How does a protein grip a surface where greasy side chains lie right beside charged ones? Covering nonpolar groups is generally favorable, but taking water away from a charge is costly unless a partner replaces it. Our site, on a DUF1902 domain-containing protein from Parvibaculum sp., poses this problem across strands, loops and helical turns rich in acidic residues.

The target sequence is: MAGRLVIRAEWDEEAKVWIATSEDLPGLVTEAATVEQLIERAKAVIPELLEANGIAWDSSTPIHIMADRVEKFEATH

The binder is a nanobody of 119 residues, with three binding loops (CDR1, CDR2 and CDR3) on a supporting framework. It starts as: QVQLQESGGGLVQAGGSLRLSCAASGTTVSSNIMGWYRQAPGKQREWVAGILRGGRTVYADFVKGRFTISRDNAKNTVFLQMNSLKPEDTAVYYCNRNPNGLALLKGPWGKGTQVTVSS

The two are predicted to dock like this:
């Protein structure tokens, strides 16, 4: 463990939701309409996933959220 | 009341294939994040694969392309196609649902379906 938990948030354009996964926490899979809601949902399950995966954790360990979204801009013609 | 019933397990030789089914009632599989999990004797239950509401699939690293999660919304059923099975895949397999992606590891759990891979 690198001393932080990395969560990757990826935008799903078809479903119109953010999807969170983590290589540090197998089984962390959640979705939400906003990044703020996604963070809340992820934080709610992280203690359970750490315990289930047998990972020792410190409550001071930071969560690192990395969000990725591709957007278009409209050029007015 | 939500009920999930696993089936399709069995005894198979290494290198073989099995297709597991998870029939749902009381909820729709497409309105949930659905997941497959497994538990071998003396080990903790571990996540195997998930399928999100929009149909995107995610897998644990140990799967390495051998398993495919899918669903049939008309039958309200989730599947796990398991190919190139290894003895270390021997476990009871469970499905579960998560309406918002939380608490994937909490119950209630069904009885599961036993997969036994012999060498």
């Amino acid at each position: 463990m690198a001393g932080r938990l990395v969560i990757r948030a990826e935008w799903d354009e078809e479903a119109k939701v953010w999807i969170a996964t983590s290589e540090d926490l197998p089984g962390l899979v959640t979705e939400a309409a906003t990044v703020e809601q996604l963070i809340e949902r992820a934080k709610a399950v992280i203690p359970e996933l750490l315990e289930a995966n047998g990972i020792a954790w410190d409550s001071s360990t930071p969560i690192h959220i990395m969000a990725d979204r591709v957007e278009k801009f409209e050029a007015t013609h | 009341q939500v009920q999930l019933q696993e089936s399709g397990g069995g005894l198979v030789q290494a290198g073989g294939s099995l297709r597991l089914s998870c029939a749902a009632s009381g909820t729709t599989v497409s309105s949930n994040i659905m997941g497959w999990y497994r538990q071998a004797p003396g080990k903790q239950r571990e996540w195997v694969a998930g399928i999100l509401r929009g149909g995107r699939t995610v897998y644990a690293d140990f799967v390495k392309g051998r398993f495919t999660i899918s669903r049939d919304n008309a039958k309200n059923t989730v599947f796990l196609q398991m190919n190139s099975l290894k003895p270390e895949d021997t476990a009871v397999y469970y499905c579960n649902r998560n309406p918002n992606g939380l608490a994937l590891l909490k119950g209630p759990w069904g009885k599961g379906t036993q997969v036994t891979v012999s060498s």

Residues are numbered sequentially along each chain, not by an antibody scheme. Every structure here is a model, and every verdict on binding is a prediction drawn from it, not a measurement. Each step makes one mutation in the best design so far, which we call the reference.

Problem. Binder R56, in CDR2, forms a salt bridge with target E10 and rests against target I19. Before R56→Q goes on an order sheet, tell me: does it hurt binding?

Solution. Yes, predicted binding suffers, and we keep the reference. The model cannot place this variant on the target with confidence. Glutamine is polar but uncharged, so losing the charge pair with E10 is the likely cost.

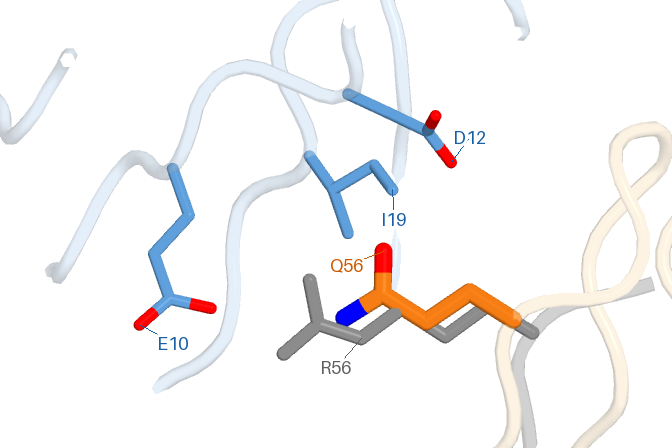
R56→Q with target E10, D12 and I19, showing the old side chain in gray, the new one in orange and target residues in blue. Here and below, any dashes link polar atoms that lie close in one sampled model; only those that persist from model to model count as bonds in the text.

Problem. Binder L104, in CDR3, has no consistent contact with the target. Give a verdict on L104→E: tighter, looser, or the same binding?

Solution. About the same, by prediction, so leucine stays. The glutamate only grazes target E48 and may remain wet enough for its charge to matter little.

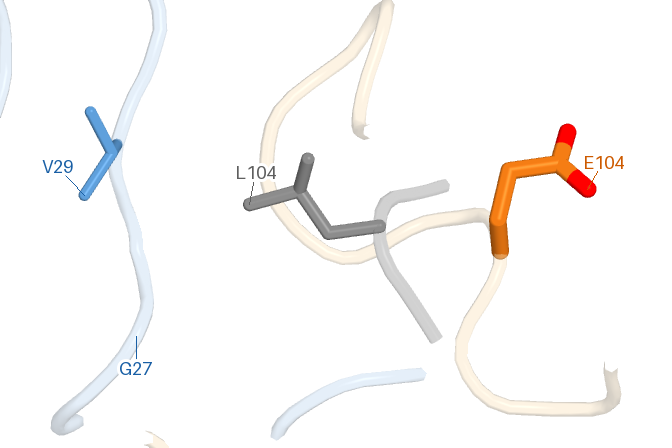
L104→E with target G27 and V29.

Problem. Binder L102, also in CDR3, likewise lacks a settled partner. What happens to binding when the binder carries L102→Q?

Solution. Binding is predicted to improve, and Q102 enters the reference. The glutamine just brushes target V45, while its binder neighbor A103 comes to rest on target E48. So light a touch explains little; perhaps the loop sits better without the leucine.

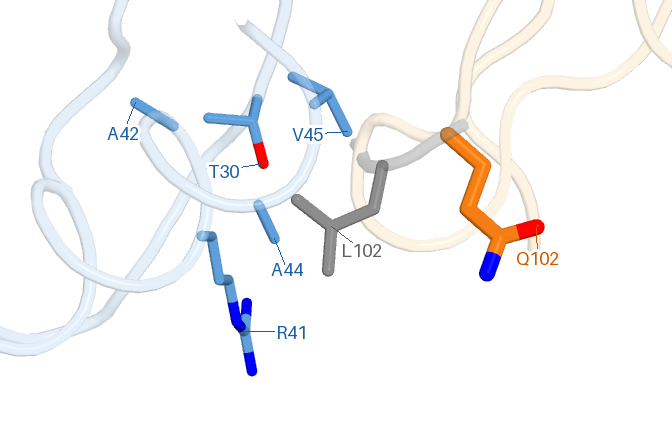
L102→Q with target T30, R41, A42, A44 and V45.

Problem. In this new reference, binder L104 lies against target L49. Is binding preserved, improved, or reduced following L104→P?

Solution. Improved, in the model, and we carry P104 forward. Proline nestles against V45, E48 and L49 on the target helix. Binder Q102 gains contact with target R41, while binder A103 leaves E48. Proline's ring restricts the backbone, so it may steady the loop while offering the helix a compact nonpolar surface.

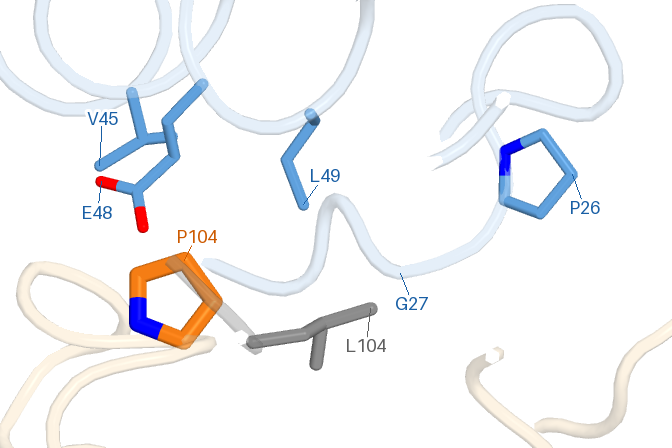
L104→P with target P26, G27, V45, E48 and L49.

Problem. Binder G101, in CDR3, skims target V29, T30 and V45. Before we order G101→Y, tell me: does it hurt binding?

Solution. No, it is predicted to be essentially neutral, and glycine stays. The tyrosine leans on target R41, and binder L105 gains a backbone hydrogen bond to target E48. However, binder Q102 loses R41 and binder I33 loses target E31, so gains and losses plausibly cancel.

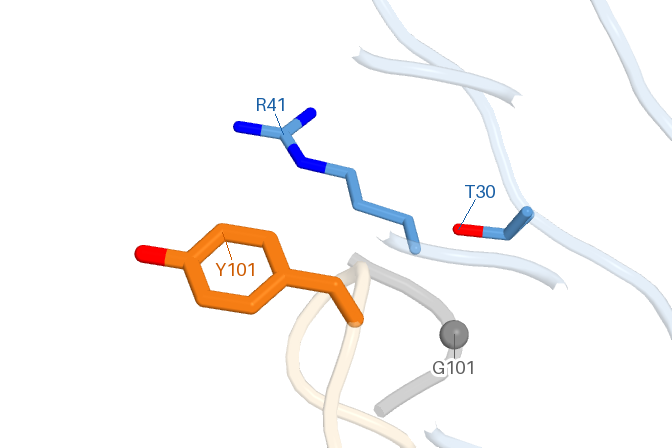
G101→Y with target T30 and R41, the old binder superimposed on the new pose.

Problem. Binder L105, in CDR3, makes only glancing contact with target E48, L49 and A52. Your verdict on L105→H: tighter, looser, or the same?

Solution. Looser, as computed, so the reference stands. Histidine keeps just a faint touch on A52. Binder K106 gains a salt bridge with target E48, but binder Q102 and P104 lose target R41 and V45, respectively. The leucine may help seat the loop more than its own contacts suggest.

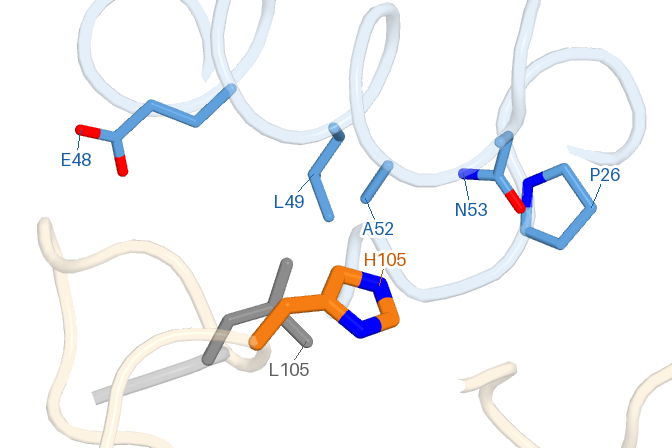
L105→H with target P26, E48, L49, A52 and N53.

Problem. Take binder L105 again, at the fringe of target E48, L49 and A52. What happens to binding with L105→E?

Solution. Predicted binding deteriorates sharply, and we keep leucine. Glutamate finds no lasting partner, binder N100 and Q102 both lose target R41, and binder P104 loses target V45. Both replacements suggest that the loop benefits from a nonpolar residue here, and repulsion from target E48 may add to the cost of an acid.

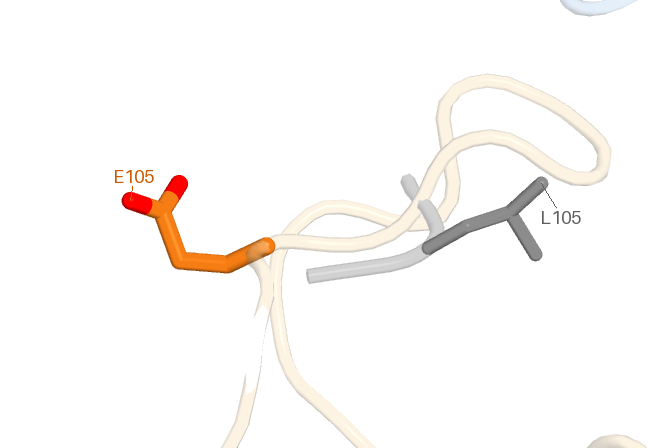
L105→E, the old binder superimposed on the new pose, with no target residue near enough to draw.

Problem. Binder L52, in CDR2, covers I19 and V29 on the target's strands. Is binding preserved, improved, or reduced following L52→D?

Solution. Greatly reduced, the prediction says, and the reference is unchanged. No reliable bound arrangement emerges, so we can only infer the cause. Aspartate would put a short, charged side chain over a nonpolar patch, close to the like charge of target E31.

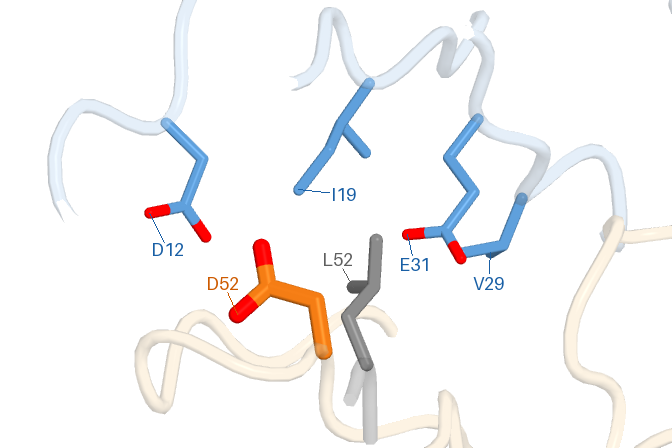
L52→D with target D12, I19, V29 and E31.

Problem. Binder I33, in CDR1, lies along target V29, T30 and E31. Before I33→E goes on the order sheet, does it hurt binding?

Solution. Yes, predicted binding suffers badly, and isoleucine stays. Again the model gives no trustworthy placement. Glutamate probably gives up a snug nonpolar fit while bringing a negative charge up to target E31.

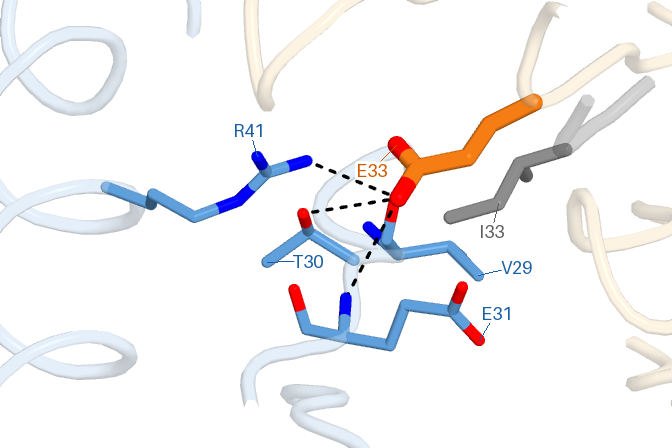
I33→E with target V29, T30, E31 and R41.

Problem. Binder N98, in CDR3, lightly touches target V29. Give a verdict on N98→R: tighter, looser, or the same?

Solution. Looser, by prediction, so we retain asparagine. Arginine merely grazes target G27, while binder Q102 loses target R41 and binder P104 loses target V45 and E48. The longer side chain may nudge CDR3 off the helix.

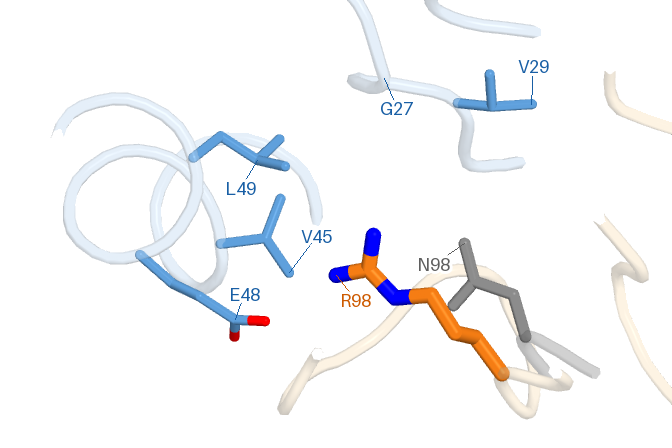
N98→R with target G27, V29, V45, E48 and L49.

Problem. Return to binder L52, resting on target I19 and V29. What happens to binding when the binder carries L52→F?

Solution. Binding is expected to improve, and F52 joins the reference. The ring keeps both partners and also reaches target T21. Binder R53 gains target A15, although binder V58 loses target V29. A broader nonpolar side chain probably covers this face of the strands more fully.

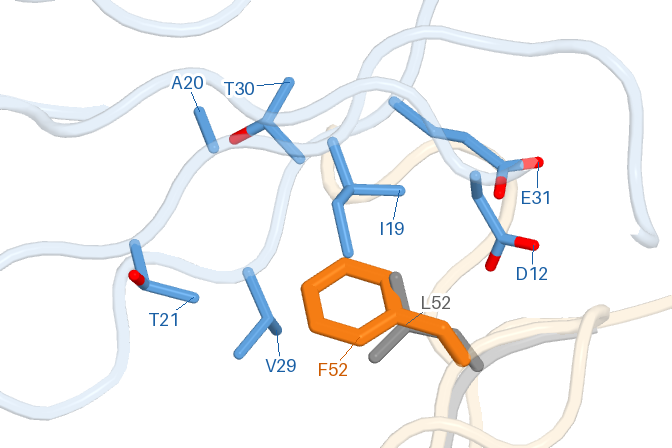
L52→F with target I19, T21, V29 and their neighbors.

Problem. Binder R56 still pairs with target E10 and leans on target I19. Is binding preserved, improved, or reduced following R56→K?

Solution. Preserved, in the model, and arginine stays. Lysine keeps the salt bridge and lies against both E10 and I19. Set beside the glutamine result, this suggests that a positive charge on a long side chain matters more than the group that carries it.

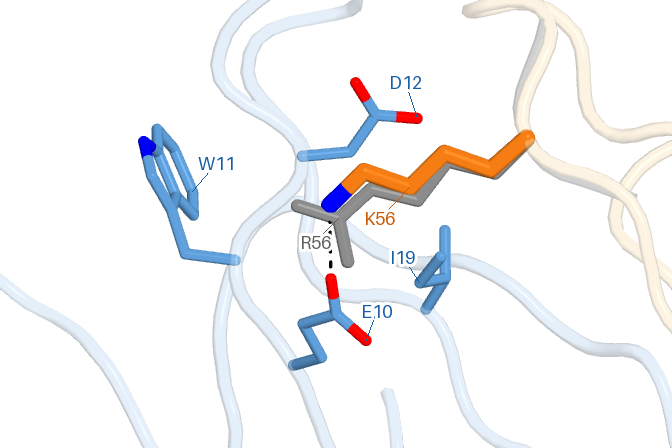
R56→K with target E10, W11, D12 and I19.

Problem. Binder N100, in CDR3, contacts target R41, and its backbone hydrogen-bonds to the backbone of target E31. Before we order N100→M, tell me: does it hurt binding?

Solution. No, the computed effect is essentially neutral, and the reference holds. Methionine retains both interactions. A bond between backbones needs no particular side chain, which probably explains the tolerance.

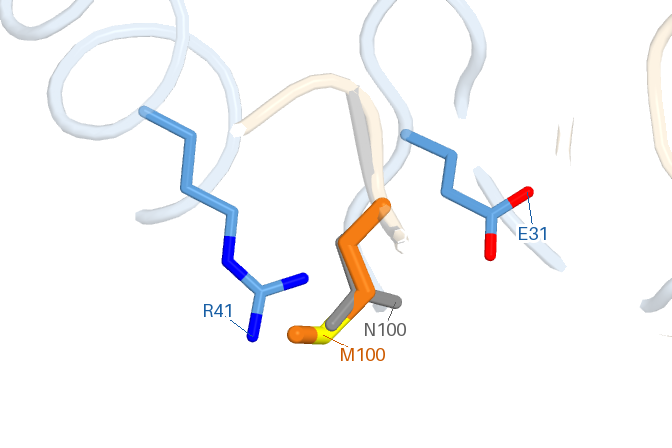
N100→M with target E31 and R41.

Problem. Binder R53, in CDR2, sits against target A15 and E31 and forms a salt bridge with the latter. Your verdict on R53→Y: tighter, looser, or the same?

Solution. Much looser, as predicted by the model, so we keep arginine. Tyrosine still contacts E31 and makes a backbone hydrogen bond to it. Binder F52 also gains E31, and binder R56 reaches target D12. These additions apparently cannot repay the loss of the charge pair.

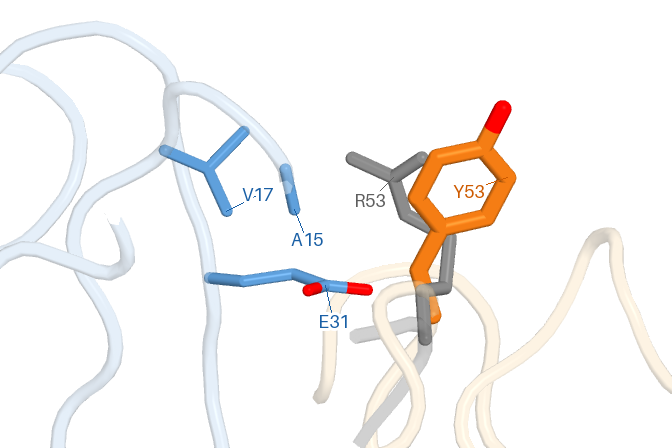
R53→Y with target A15, V17 and E31.

Problem. Binder V58, in CDR2, now rests on target T21. What happens to binding with V58→A?

Solution. Predicted binding stays about level, and valine remains. Alanine only brushes target T21 and V29, while binder F52 picks up target T30. Position 58 seems to lie at the rim of the patch, where a smaller side chain costs little.

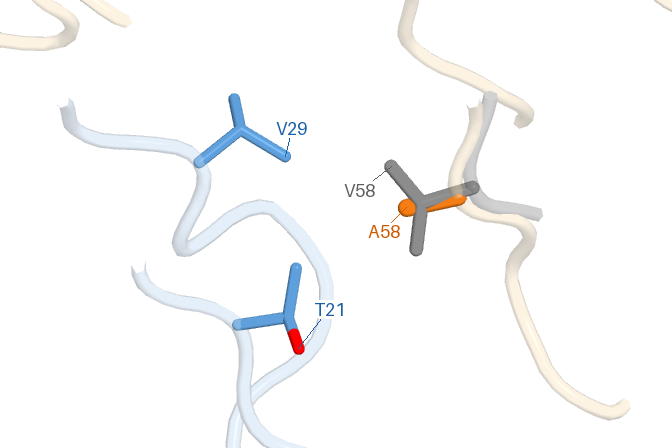
V58→A with target T21 and V29.

Problem. Consider binder R53 again, touching target A15 and paired by charge with target E31. Is binding preserved, improved, or reduced following R53→W?

Solution. Strongly reduced, by prediction, and the reference stands. Tryptophan touches both residues and even hydrogen-bonds to E31, but it cannot form a salt bridge. Both aromatic replacements keep contact and lose charge, which points to the charge as the important feature, though ring shape may also count.

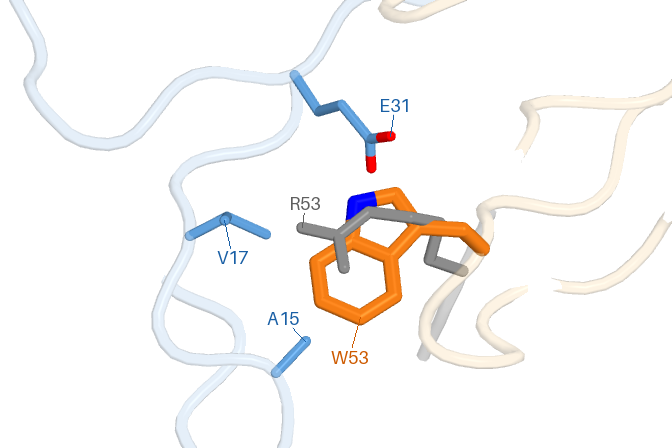
R53→W with target A15, V17 and E31.

Problem. Binder Q102 lies against target R41. Before Q102→G goes on the order sheet, tell me: does it hurt binding?

Solution. No, it is essentially neutral in the model, and glutamine stays. Glycine gives up R41 and only skims target V45. The earlier gain at this position may therefore owe more to removing leucine than to anything glutamine supplies.

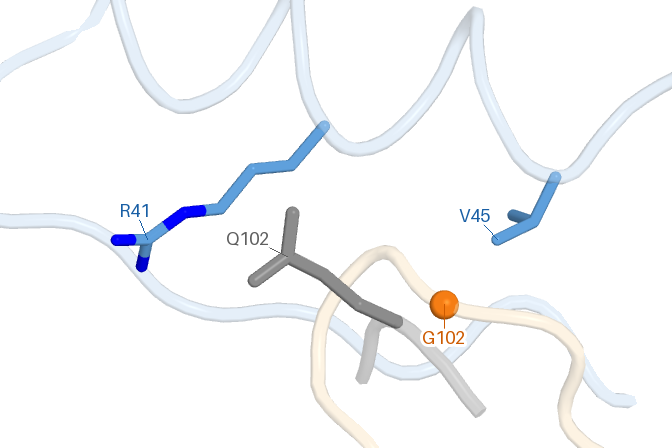
Q102→G with target R41 and V45.

Problem. Binder F52 spans target I19, T21 and V29. Give a verdict on F52→W: tighter, looser, or the same?

Solution. About the same, as computed, so phenylalanine remains. Tryptophan covers the same residues and adds a hydrogen bond to the backbone of target T30. Binder V58 regains target V29, while binder R53 loses target A15. Either large ring seems sufficient for the patch, and the new bond may merely replace one to water.

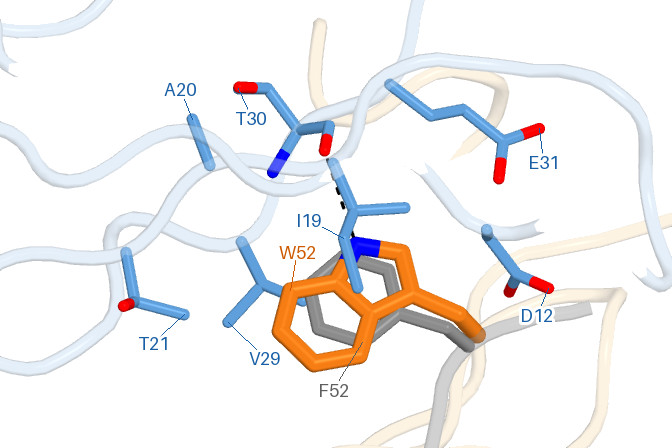
F52→W with target I19, T21, V29, T30 and their neighbors.

Problem. Stay with binder F52, over target I19, T21 and V29. What happens to binding when the binder carries F52→H?

Solution. Binding is predicted to deteriorate greatly, and we keep phenylalanine. Histidine retains I19 and V29 and trades T21 for contact and a hydrogen bond with target E31. Binder R53 gains a backbone hydrogen bond to E31 but loses target A15, and binder V58 shifts from T21 to V29. A smaller, more polar ring probably covers the patch poorly. Taken together, the variants at 52 suggest that nonpolar area matters more than simply having a ring.

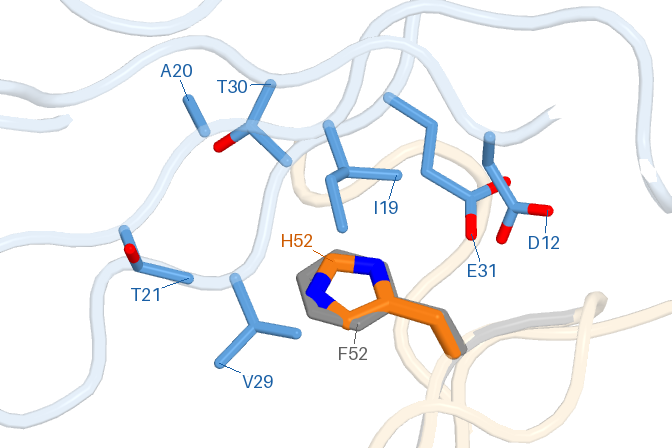
F52→H with target I19, T21, V29, E31 and their neighbors.

The best design overall carries L52→F, L102→Q and L104→P. It is predicted to bind far better than the starting nanobody, and its interface is modelled with confidence.

Its sequence is: QVQLQESGGGLVQAGGSLRLSCAASGTTVSSNIMGWYRQAPGKQREWVAGIFRGGRTVYADFVKGRFTISRDNAKNTVFLQMNSLKPEDTAVYYCNRNPNGQAPLKGPWGKGTQVTVSS

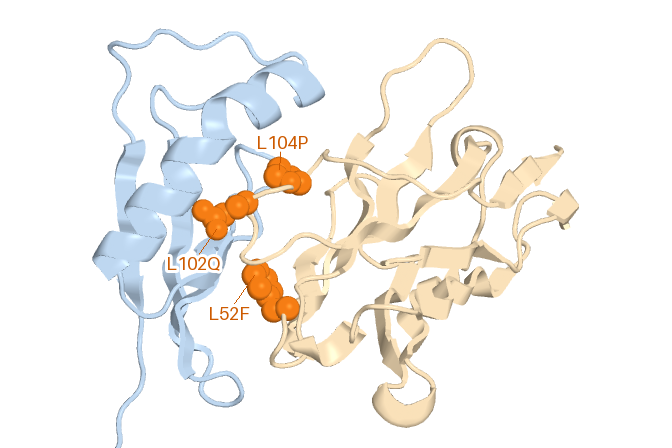
The whole final complex, with the target in pale blue, the binder in pale orange and the side chains changed from the start as orange spheres.

So what does this target want from a binder? On its strands, the predictions favor nonpolar cover flanked by positive charge. Binder position 52 does best with phenylalanine or tryptophan over target I19, T21 and V29, while binder I33 lies along target V29, T30 and E31. Beside them, binder R53 pairs with target E31, and arginine or lysine at binder position 56 pairs with target E10. The binder's framework residue W47 rests on target P26 and G27, though no step tests it.

At the target helix, the predictions favor a binder CDR3 with proline at 104, leucine kept at 105 and asparagine kept at 98. Glutamine or glycine serves at 102, and position 100 holds its backbone hydrogen bond with either asparagine or methionine. Binder positions 58 and 101 tolerate the mutations tried there.

The predictions argue against acids at binder positions 33, 52 and 105, histidine at 52 or 105, and arginine at 98. They also argue against giving up the positive charge at 56 or at 53, where even a new hydrogen bond does not appear to replace the salt bridge.